# Nanobody design against a BrnT family toxin

The target is a BrnT family toxin from Nostocales.

Target sequence: MLESVNGFDWDKGNSAKCWNRVSKEEIEYLFQQSGVLIAPDIKHSQDEDRYLAIGISSQQKYIFVAFTLRNKQDEILIRPISARYMRDTEVQKYGQNFPKT

Starting nanobody (both chains are numbered sequentially): QVQLVESGGGLVQPGGSLRLSCVASGFTSNVITTNWFRQAPGKEREFVAGVDYVAGRTYYADSVKGRFTVSRDDAKNTVYLQMNSLKPEDTGVYYCKRFQVPGGGSLWGQGTQVTVSS

This is the structural model for those sequences.
């Protein structure tokens, strides 16, 4: 079935880049969490609005996802641009800004 | 589930003003955008103005810049569209569209009619 299109815009332009670092399932899981942190990506929002999503994966690891929004007909889709697990130093630095789970 | 209700439309003379409201109710967490669109009879729906809550910015179509202002009242989960110096070409059904996380997806209201005629 079409679970891969459950509000996400995946194609060859972004899928291999993202999935080599963080699985599709873990990226999509992040956006299902009520505790996800959404912030602006100021450095990359010159030509289009970009956002950062930060939160905990199903494997209890912190994930950082840069994304944009795409309009397709009457739907807005999340288009992940890059994804990675956060380094321990980043988790210590930014962990105080995350809601406790 | 989130519901959107637009209100404030009506009949007004050219040069007049109207203020539209878009009220969201239900689960309203992590909103990213709320945008106003309009659709004239026989035409495609077009962007008018909007707010990006994450970037903290407002956006306007060229045709309404300087005449329309979008604002928000977060305590009431409401986005307003103040429309000044209205022209007949502003006539149409005005819709709001909201995008929030978690859950994704876009939400439309039912629309409110704005008619500008002499």
């Amino acid at each position: 079935m079409l679970e891969s299109v459950n509000g996400f815009d995946w194609d060859k332009g972004n899928s291999a880049k993202c999935w080599n670092r963080v699985s599709k399932e873990e990226i999509e899981y992040l956006f299902q969490q009520s505790g996800v942190l959404i912030a602006p990506d100021i450095k990359h929002s010159q030509d289009e609005d970009r956002y950062l999503a930060i939160g905990i994966s199903s494997q209890q690891k912190y994930i950082f996802v840069a994304f944009t929004l795409r309009n397709k007909q009457d739907e807005i889709l999340i288009r992940p641009i890059s994804a990675r697990y956060m380094r321990d130093t980043e988790v210590q630095k930014y962990g105080q800004n995350f809601p406790k789970t | 589930q989130v519901q959107l209700v637009e209100s404030g439309g009506g009949l007004v003379q050219p040069g007049g003003s109207l203020r539209l409201s878009c009220v969201a109710s239900g689960f309203t967490s992590n909103v990213i955008t709320t945008n106003w669109f309009r659709q004239a009879p026989g035409k495609e729906r077009e962007f008018v103005a909007g707010v990006d809550y994450v970037a903290g910015r407002t956006y306007y179509a060229d045709s309404v810049k300087g005449r329309f202002t979008v604002s928000r009242d977060d305590a009431k989960n409401t986005v307003y569209l103040q429309m000044n110096s209205l022209k007949p070409e502003d006539t149409g059904v005005y819709y709001c569209k909201r995008f929030q996380v978690p859950g994704g997806g876009s939400l439309w209201g039912q629309g409110t009619q704005v008619t500008v005629s002499s």

All structures and binding effects here are computed, and none has been tested by experiment.

1. S106R is predicted to stabilize the complex. In the starting nanobody, S106 of CDR3 hydrogen-bonds to the backbone of target I76. Arginine gives up that bond to lie against target E75 and form a salt bridge, so charge pairing plausibly explains the gain. The binder's Q100 and G103 also gain backbone hydrogen bonds to target N6, and its I32 reaches target I38. This mutant becomes the template, the best design so far, on which further mutations are made.

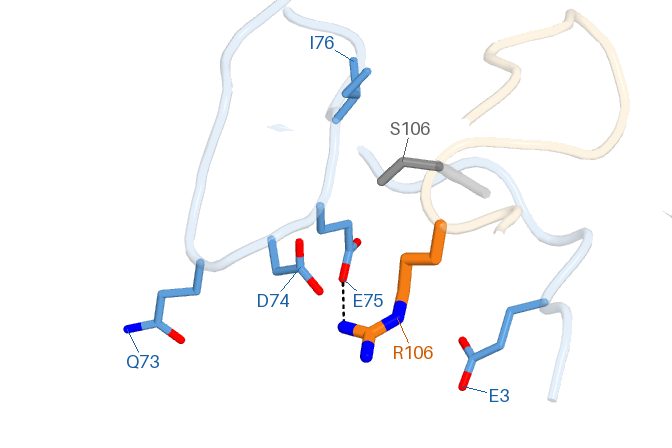
S106R near target D74, E75 and I76, with the old side chain in gray, the new one in orange and target residues in blue. Each close-up shows one of several predicted models, with close polar atoms joined by dashes; the description keeps to bonds found in a majority of the models.

2. G105H gives a poorer predicted binder than the template. The CDR3 glycine pairs backbone to backbone with target I76. Histidine instead contacts target N6, E75 and I76 and hydrogen-bonds to the N6 backbone, while binder I32 picks up target L69. However, Q100 and G103 lose their bonds to N6, which suggests that fitting in the ring disturbs the rest of the loop.

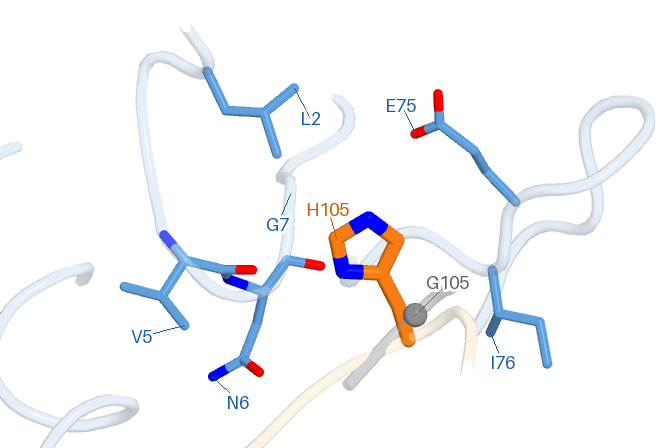
G105H with target N6, G7, E75 and I76.

3. With P102F/L107V, computed binding goes down sharply. In the template's CDR3, P102 rests against target Q32, Q33 and S34, while L107 only grazes target E3. The mutant has no reliably modeled binding position, so its contacts are unknown. Losing a proline that stiffens the loop could be responsible, but the two mutations cannot be separated.

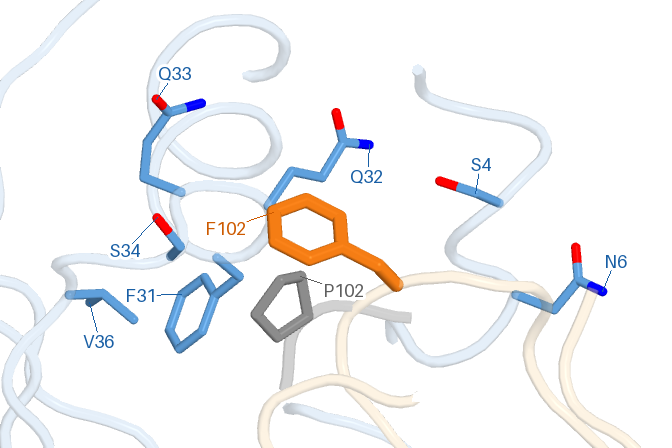
P102F beside target F31, Q32, Q33 and S34.

4. V54M/P102F/G105L is far inferior by the score. V54 in CDR2 sits against target A39, P40 and Y51, a surface that a compact hydrophobic side chain can cover. The mutant lengthens that side chain, removes the proline again and adds bulk where G105 meets the backbone of target I76. Its placement is uncertain, and any of the three mutations could be at fault.

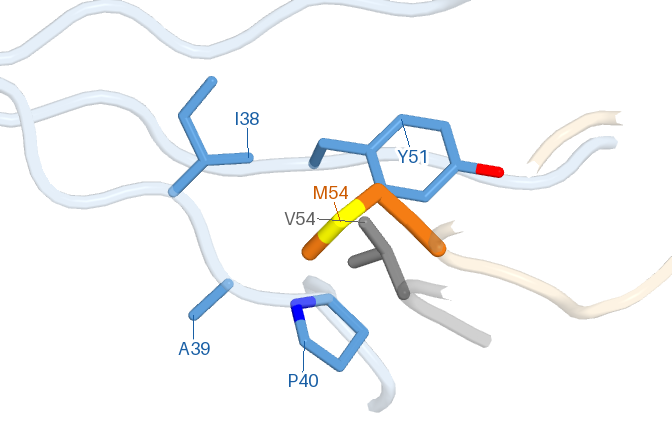
V54M with target I38, A39, P40 and Y51.

5. R57P/P102M/G104Q is predicted to destabilize the complex severely. Proline cannot keep the salt bridge between R57 of CDR2 and target D49. In CDR3, methionine replaces the ring lying on target Q32 to S34, and glutamine replaces a glycine that skims target E3 to N6. No dependable complex emerges to show whether charge or loop shape matters more.

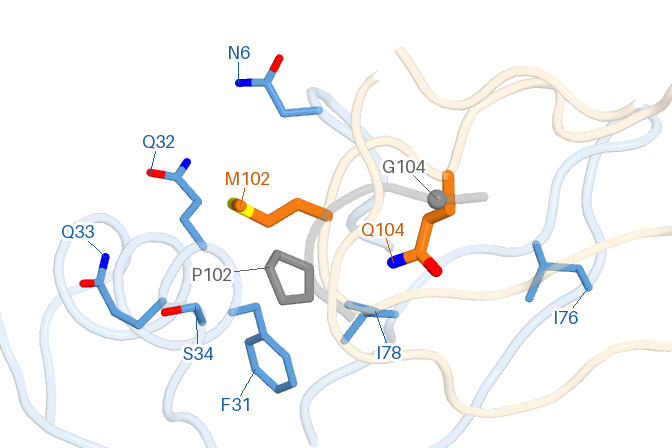
P102M and G104Q near target N6, F31, Q32, Q33 and S34.

6. F99W alone makes a much poorer predicted binder. F99 in CDR3 lies on a hydrophobic patch formed by L69, I76 and I78 of the target's strands. Tryptophan is also aromatic, yet the mutant cannot be placed with confidence. The likely inference is that this patch fits a phenyl ring closely and accommodates the larger indole badly.

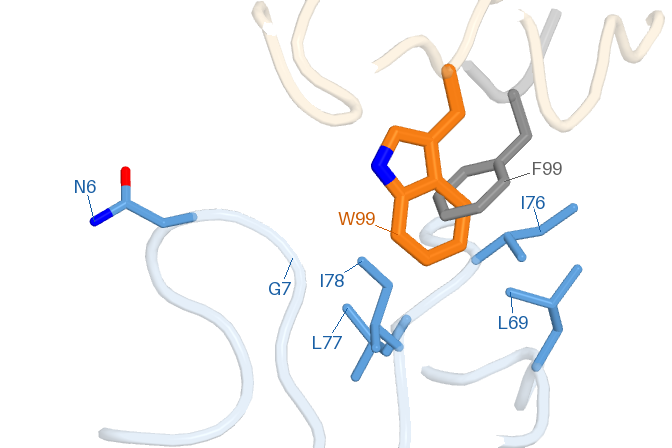
F99W against target L69, I76 and I78.

7. Computed binding falls steeply with Q100F, and the binding mode becomes uncertain. The template's Q100, in CDR3, bonds to target N6 through its backbone, which phenylalanine could in principle do too. The contacts therefore do not explain the result, though a change in loop conformation is possible.

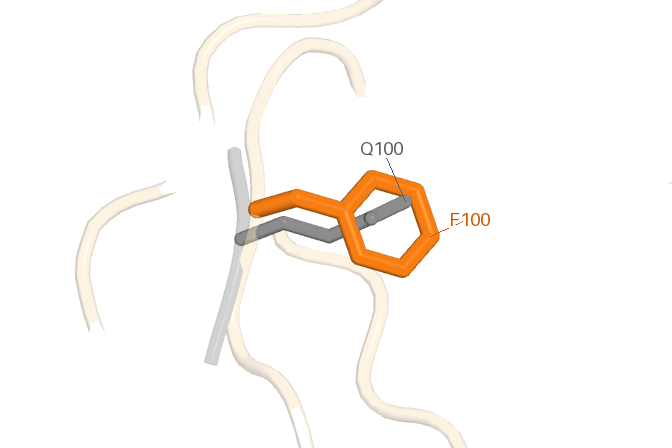
Q100F, with no target residue close enough to be drawn.

8. V101L/R106H is predicted to destabilize the complex greatly. V101 in CDR3 touches the hydrophobic target residues F31 and I38, and leucine keeps that character but moves the branch point away from the backbone. Histidine, shorter than arginine and mostly neutral, is unlikely to preserve the salt bridge to target E75. Either could matter, and there is no trustworthy model to tell them apart.

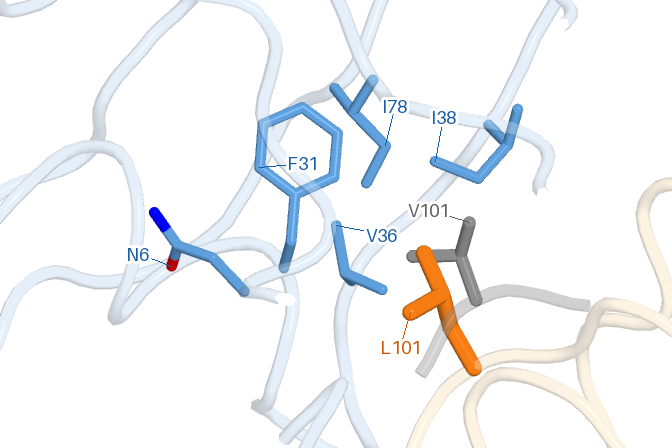
V101L with target F31, V36, I38 and I78.

9. I32A/G103P scores far below the template. I32 in CDR1 covers target I38, Y51 and F67, which alanine is probably too short to do. G103 in CDR3 makes a backbone hydrogen bond to target N6, and proline both lacks an amide hydrogen and restricts backbone angles. Both are plausible liabilities, though the mutant's own contacts remain unresolved.

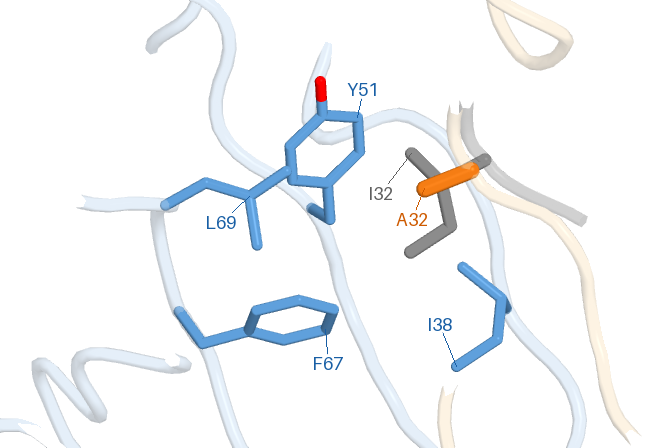
I32A, laid onto the template's pose, with target I38, Y51, F67 and L69.

10. For I32V/V101K/G105R, computed binding drops heavily. Valine shortens the CDR1 side chain lying on target I38, Y51 and F67. Lysine brings a charge to the position facing target F31 and I38, and arginine adds a long side chain beside the backbone pairing with target I76. Burying the lysine could be costly, but no mutation is isolated and no clear docking is found.

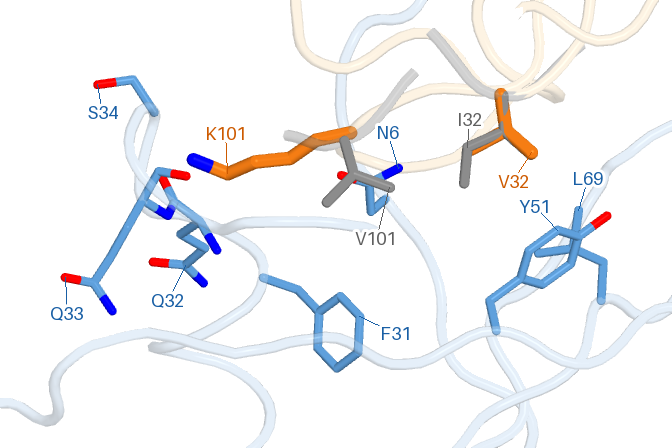
V101K and I32V, laid onto the template's pose, with target F31, Q32, Y51 and L69.

11. P102G/R106G is a far weaker predicted binder, without a well-defined position on the target. It removes both the ring resting on target Q32 to S34 and the charge paired with target E75. Two more glycines in an already glycine-rich CDR3 may also make the loop harder to order on binding.

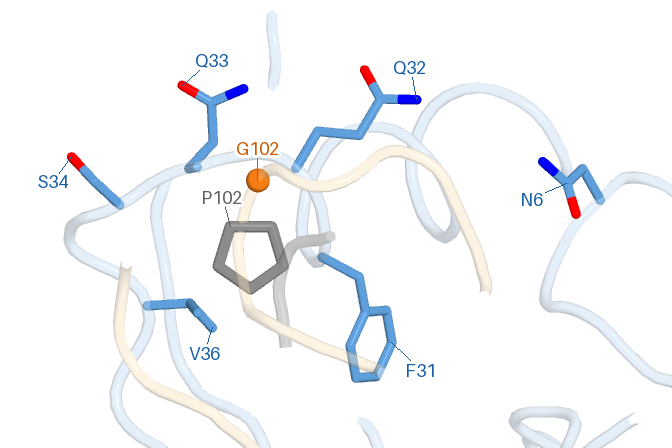
P102G near target F31, Q32, Q33 and S34.

12. G103Y is predicted to destabilize the complex strongly. In place of glycine's backbone bond to target N6, tyrosine lies against target N6 and G7, hydrogen-bonds to the G7 backbone and pairs its own backbone with that of target F31. The nanobody shifts, with its V101 reaching target V36, its N30 leaving target I38 and its Q100 losing the bond to N6. The new contacts apparently do not make up for the displaced arrangement.

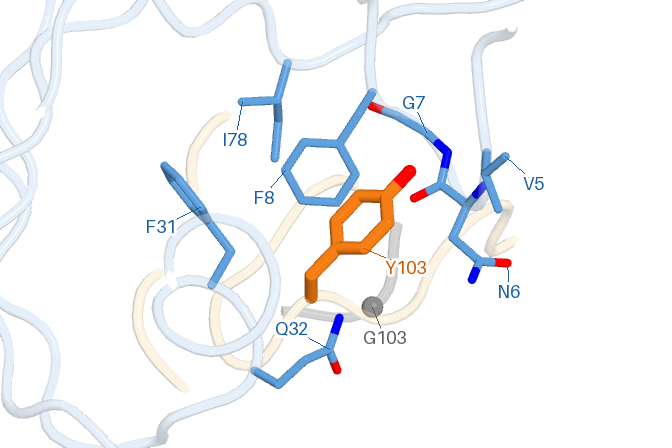
G103Y among target N6, G7, F8 and F31.

13. F99Y is markedly inferior by the score, and no convincing complex is modeled. It adds only a hydroxyl to the ring that sits on target L69, I76 and I78. Together with F99W, this suggests that the patch tolerates neither extra size nor a polar group on the ring.

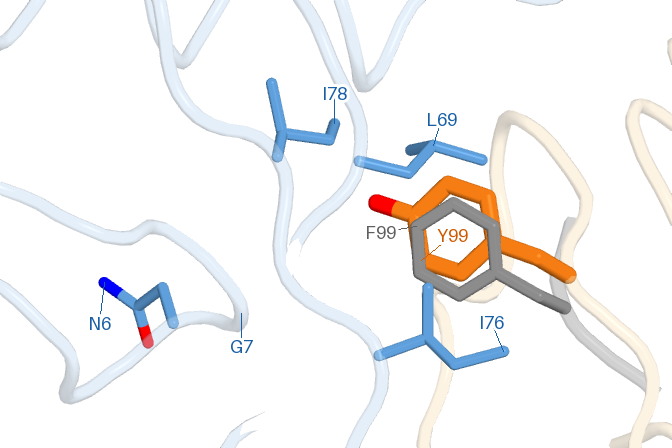
F99Y against target L69, I76 and I78.

14. I32R/G105L brings computed binding down a long way. Arginine puts a charge where I32 meets the largely nonpolar target residues I38, Y51 and F67, and leucine again adds bulk at the backbone contact with target I76. Both may be poor fits, but the model is too uncertain to assign the loss.

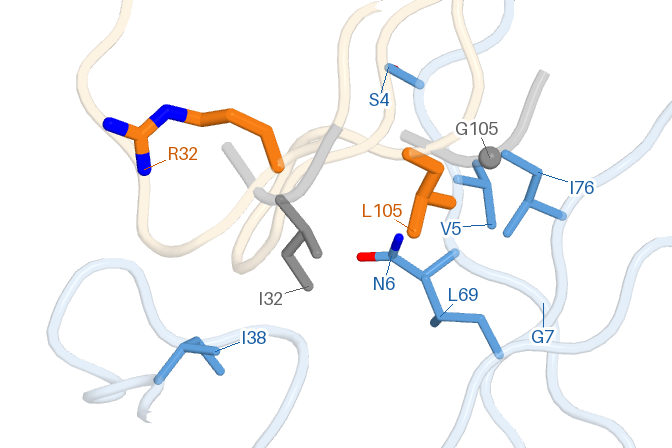
I32R and G105L, laid onto the template's pose, with target N6, I38, L69 and I76.

15. T33L/V101I is a better predicted binder than the template. T33 in CDR1 hardly reaches target I76, whereas leucine settles against target L69. In CDR3, isoleucine keeps valine's contacts with target F31 and I38 and extends to F67 and I78. Both mutations seem to cover the hydrophobic surface more fully, though their shares are unknown. Unlike the leucine of mutant 8, isoleucine retains valine's branching next to the backbone, which may help. Both join S106R in the new template.

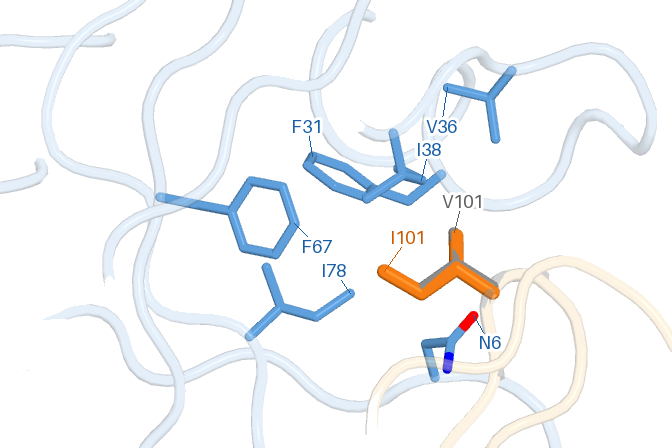
V101I with target F31, I38, F67 and I78.

16. Computed binding goes up with A55R/G104P/G105S. In CDR2, A55 only brushes target D49, while arginine lies against target D49 and Y51 and forms a salt bridge with D49. Binder R57 loses its own bridge to D49, and binder I32 loses contact with target F67. In the current template G105 merely grazes target N6. Serine hydrogen-bonds to the backbones of target G7 and I76, touches E75 and restores the backbone pairing with I76, and binder G103 gains a similar pairing with N6. P104, like the glycine before it, scarcely meets the target and may act by stiffening the loop. No single mutation can be credited, and all three enter the template.

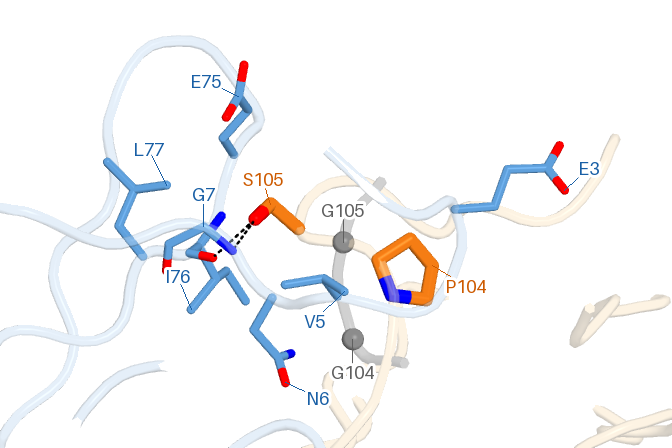
G105S and G104P with target N6, G7, E75 and I76.

17. V54W/S105L is much inferior to this template by the score. Tryptophan puts a large ring where V54 fits against target I38, A39, P40 and Y51. Leucine removes the hydroxyl with which S105 can bond to the backbones of target G7 and I76. Crowding at either site is plausible, but the mutant has no reliable docked structure to check.

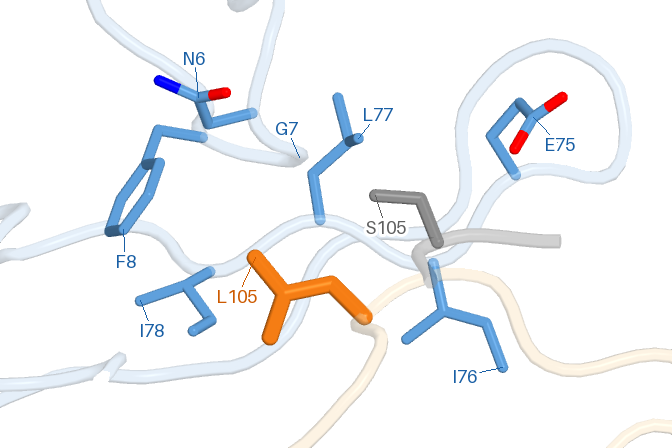
S105L with target N6, G7, E75 and I76.

The best design overall is mutant 16, which carries T33L/A55R/V101I/G104P/G105S/S106R. It is a far better predicted binder than the starting nanobody, and its interface is modeled with confidence.

Final sequence: QVQLVESGGGLVQPGGSLRLSCVASGFTSNVILTNWFRQAPGKEREFVAGVDYVRGRTYYADSVKGRFTVSRDDAKNTVYLQMNSLKPEDTGVYYCKRFQIPGPSRLWGQGTQVTVSS

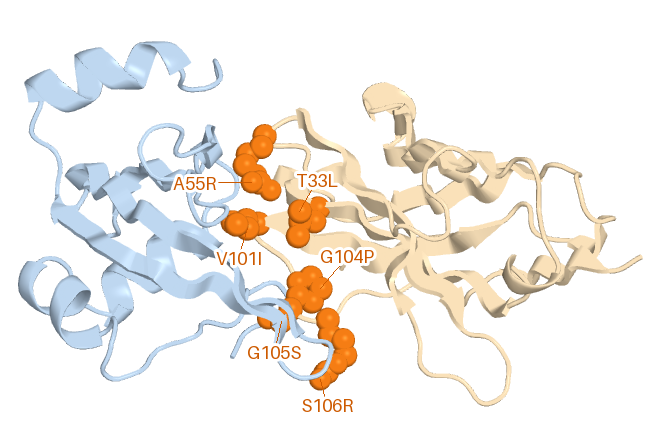
The final complex, with the target in pale blue, the binder in pale orange and the side chains that differ from the start as orange spheres.

The predictions favor closely fitted nonpolar side chains over the target's hydrophobic surface. Binder F99 covers target L69, I76 and I78, and I101 covers target F31, I38, F67 and I78. Binder I32 and V54 share target I38 and Y51, and L33 adds target L69. Phenylalanine at 99 has the most direct support, since tryptophan and tyrosine each fare badly alone.

Around this core, the models favor arginines at binder 106 and 55, facing target E75 and D49. They also favor a CDR3 that keeps its hydrogen bonds to target N6, G7 and I76, with glycine at 103 and a small residue such as serine at 105. Binder P102 rests on target Q32 and S34, and every mutant replacing it scores far worse, although always alongside other mutations.

On these predictions, the changes to avoid are bulky side chains at binder 103 and 105, a larger or more polar ring at 99, and phenylalanine at 100. Charges at 32 or 101, a smaller residue at 32 and a larger one at 54 also look unfavorable, though that evidence comes only from combined mutations.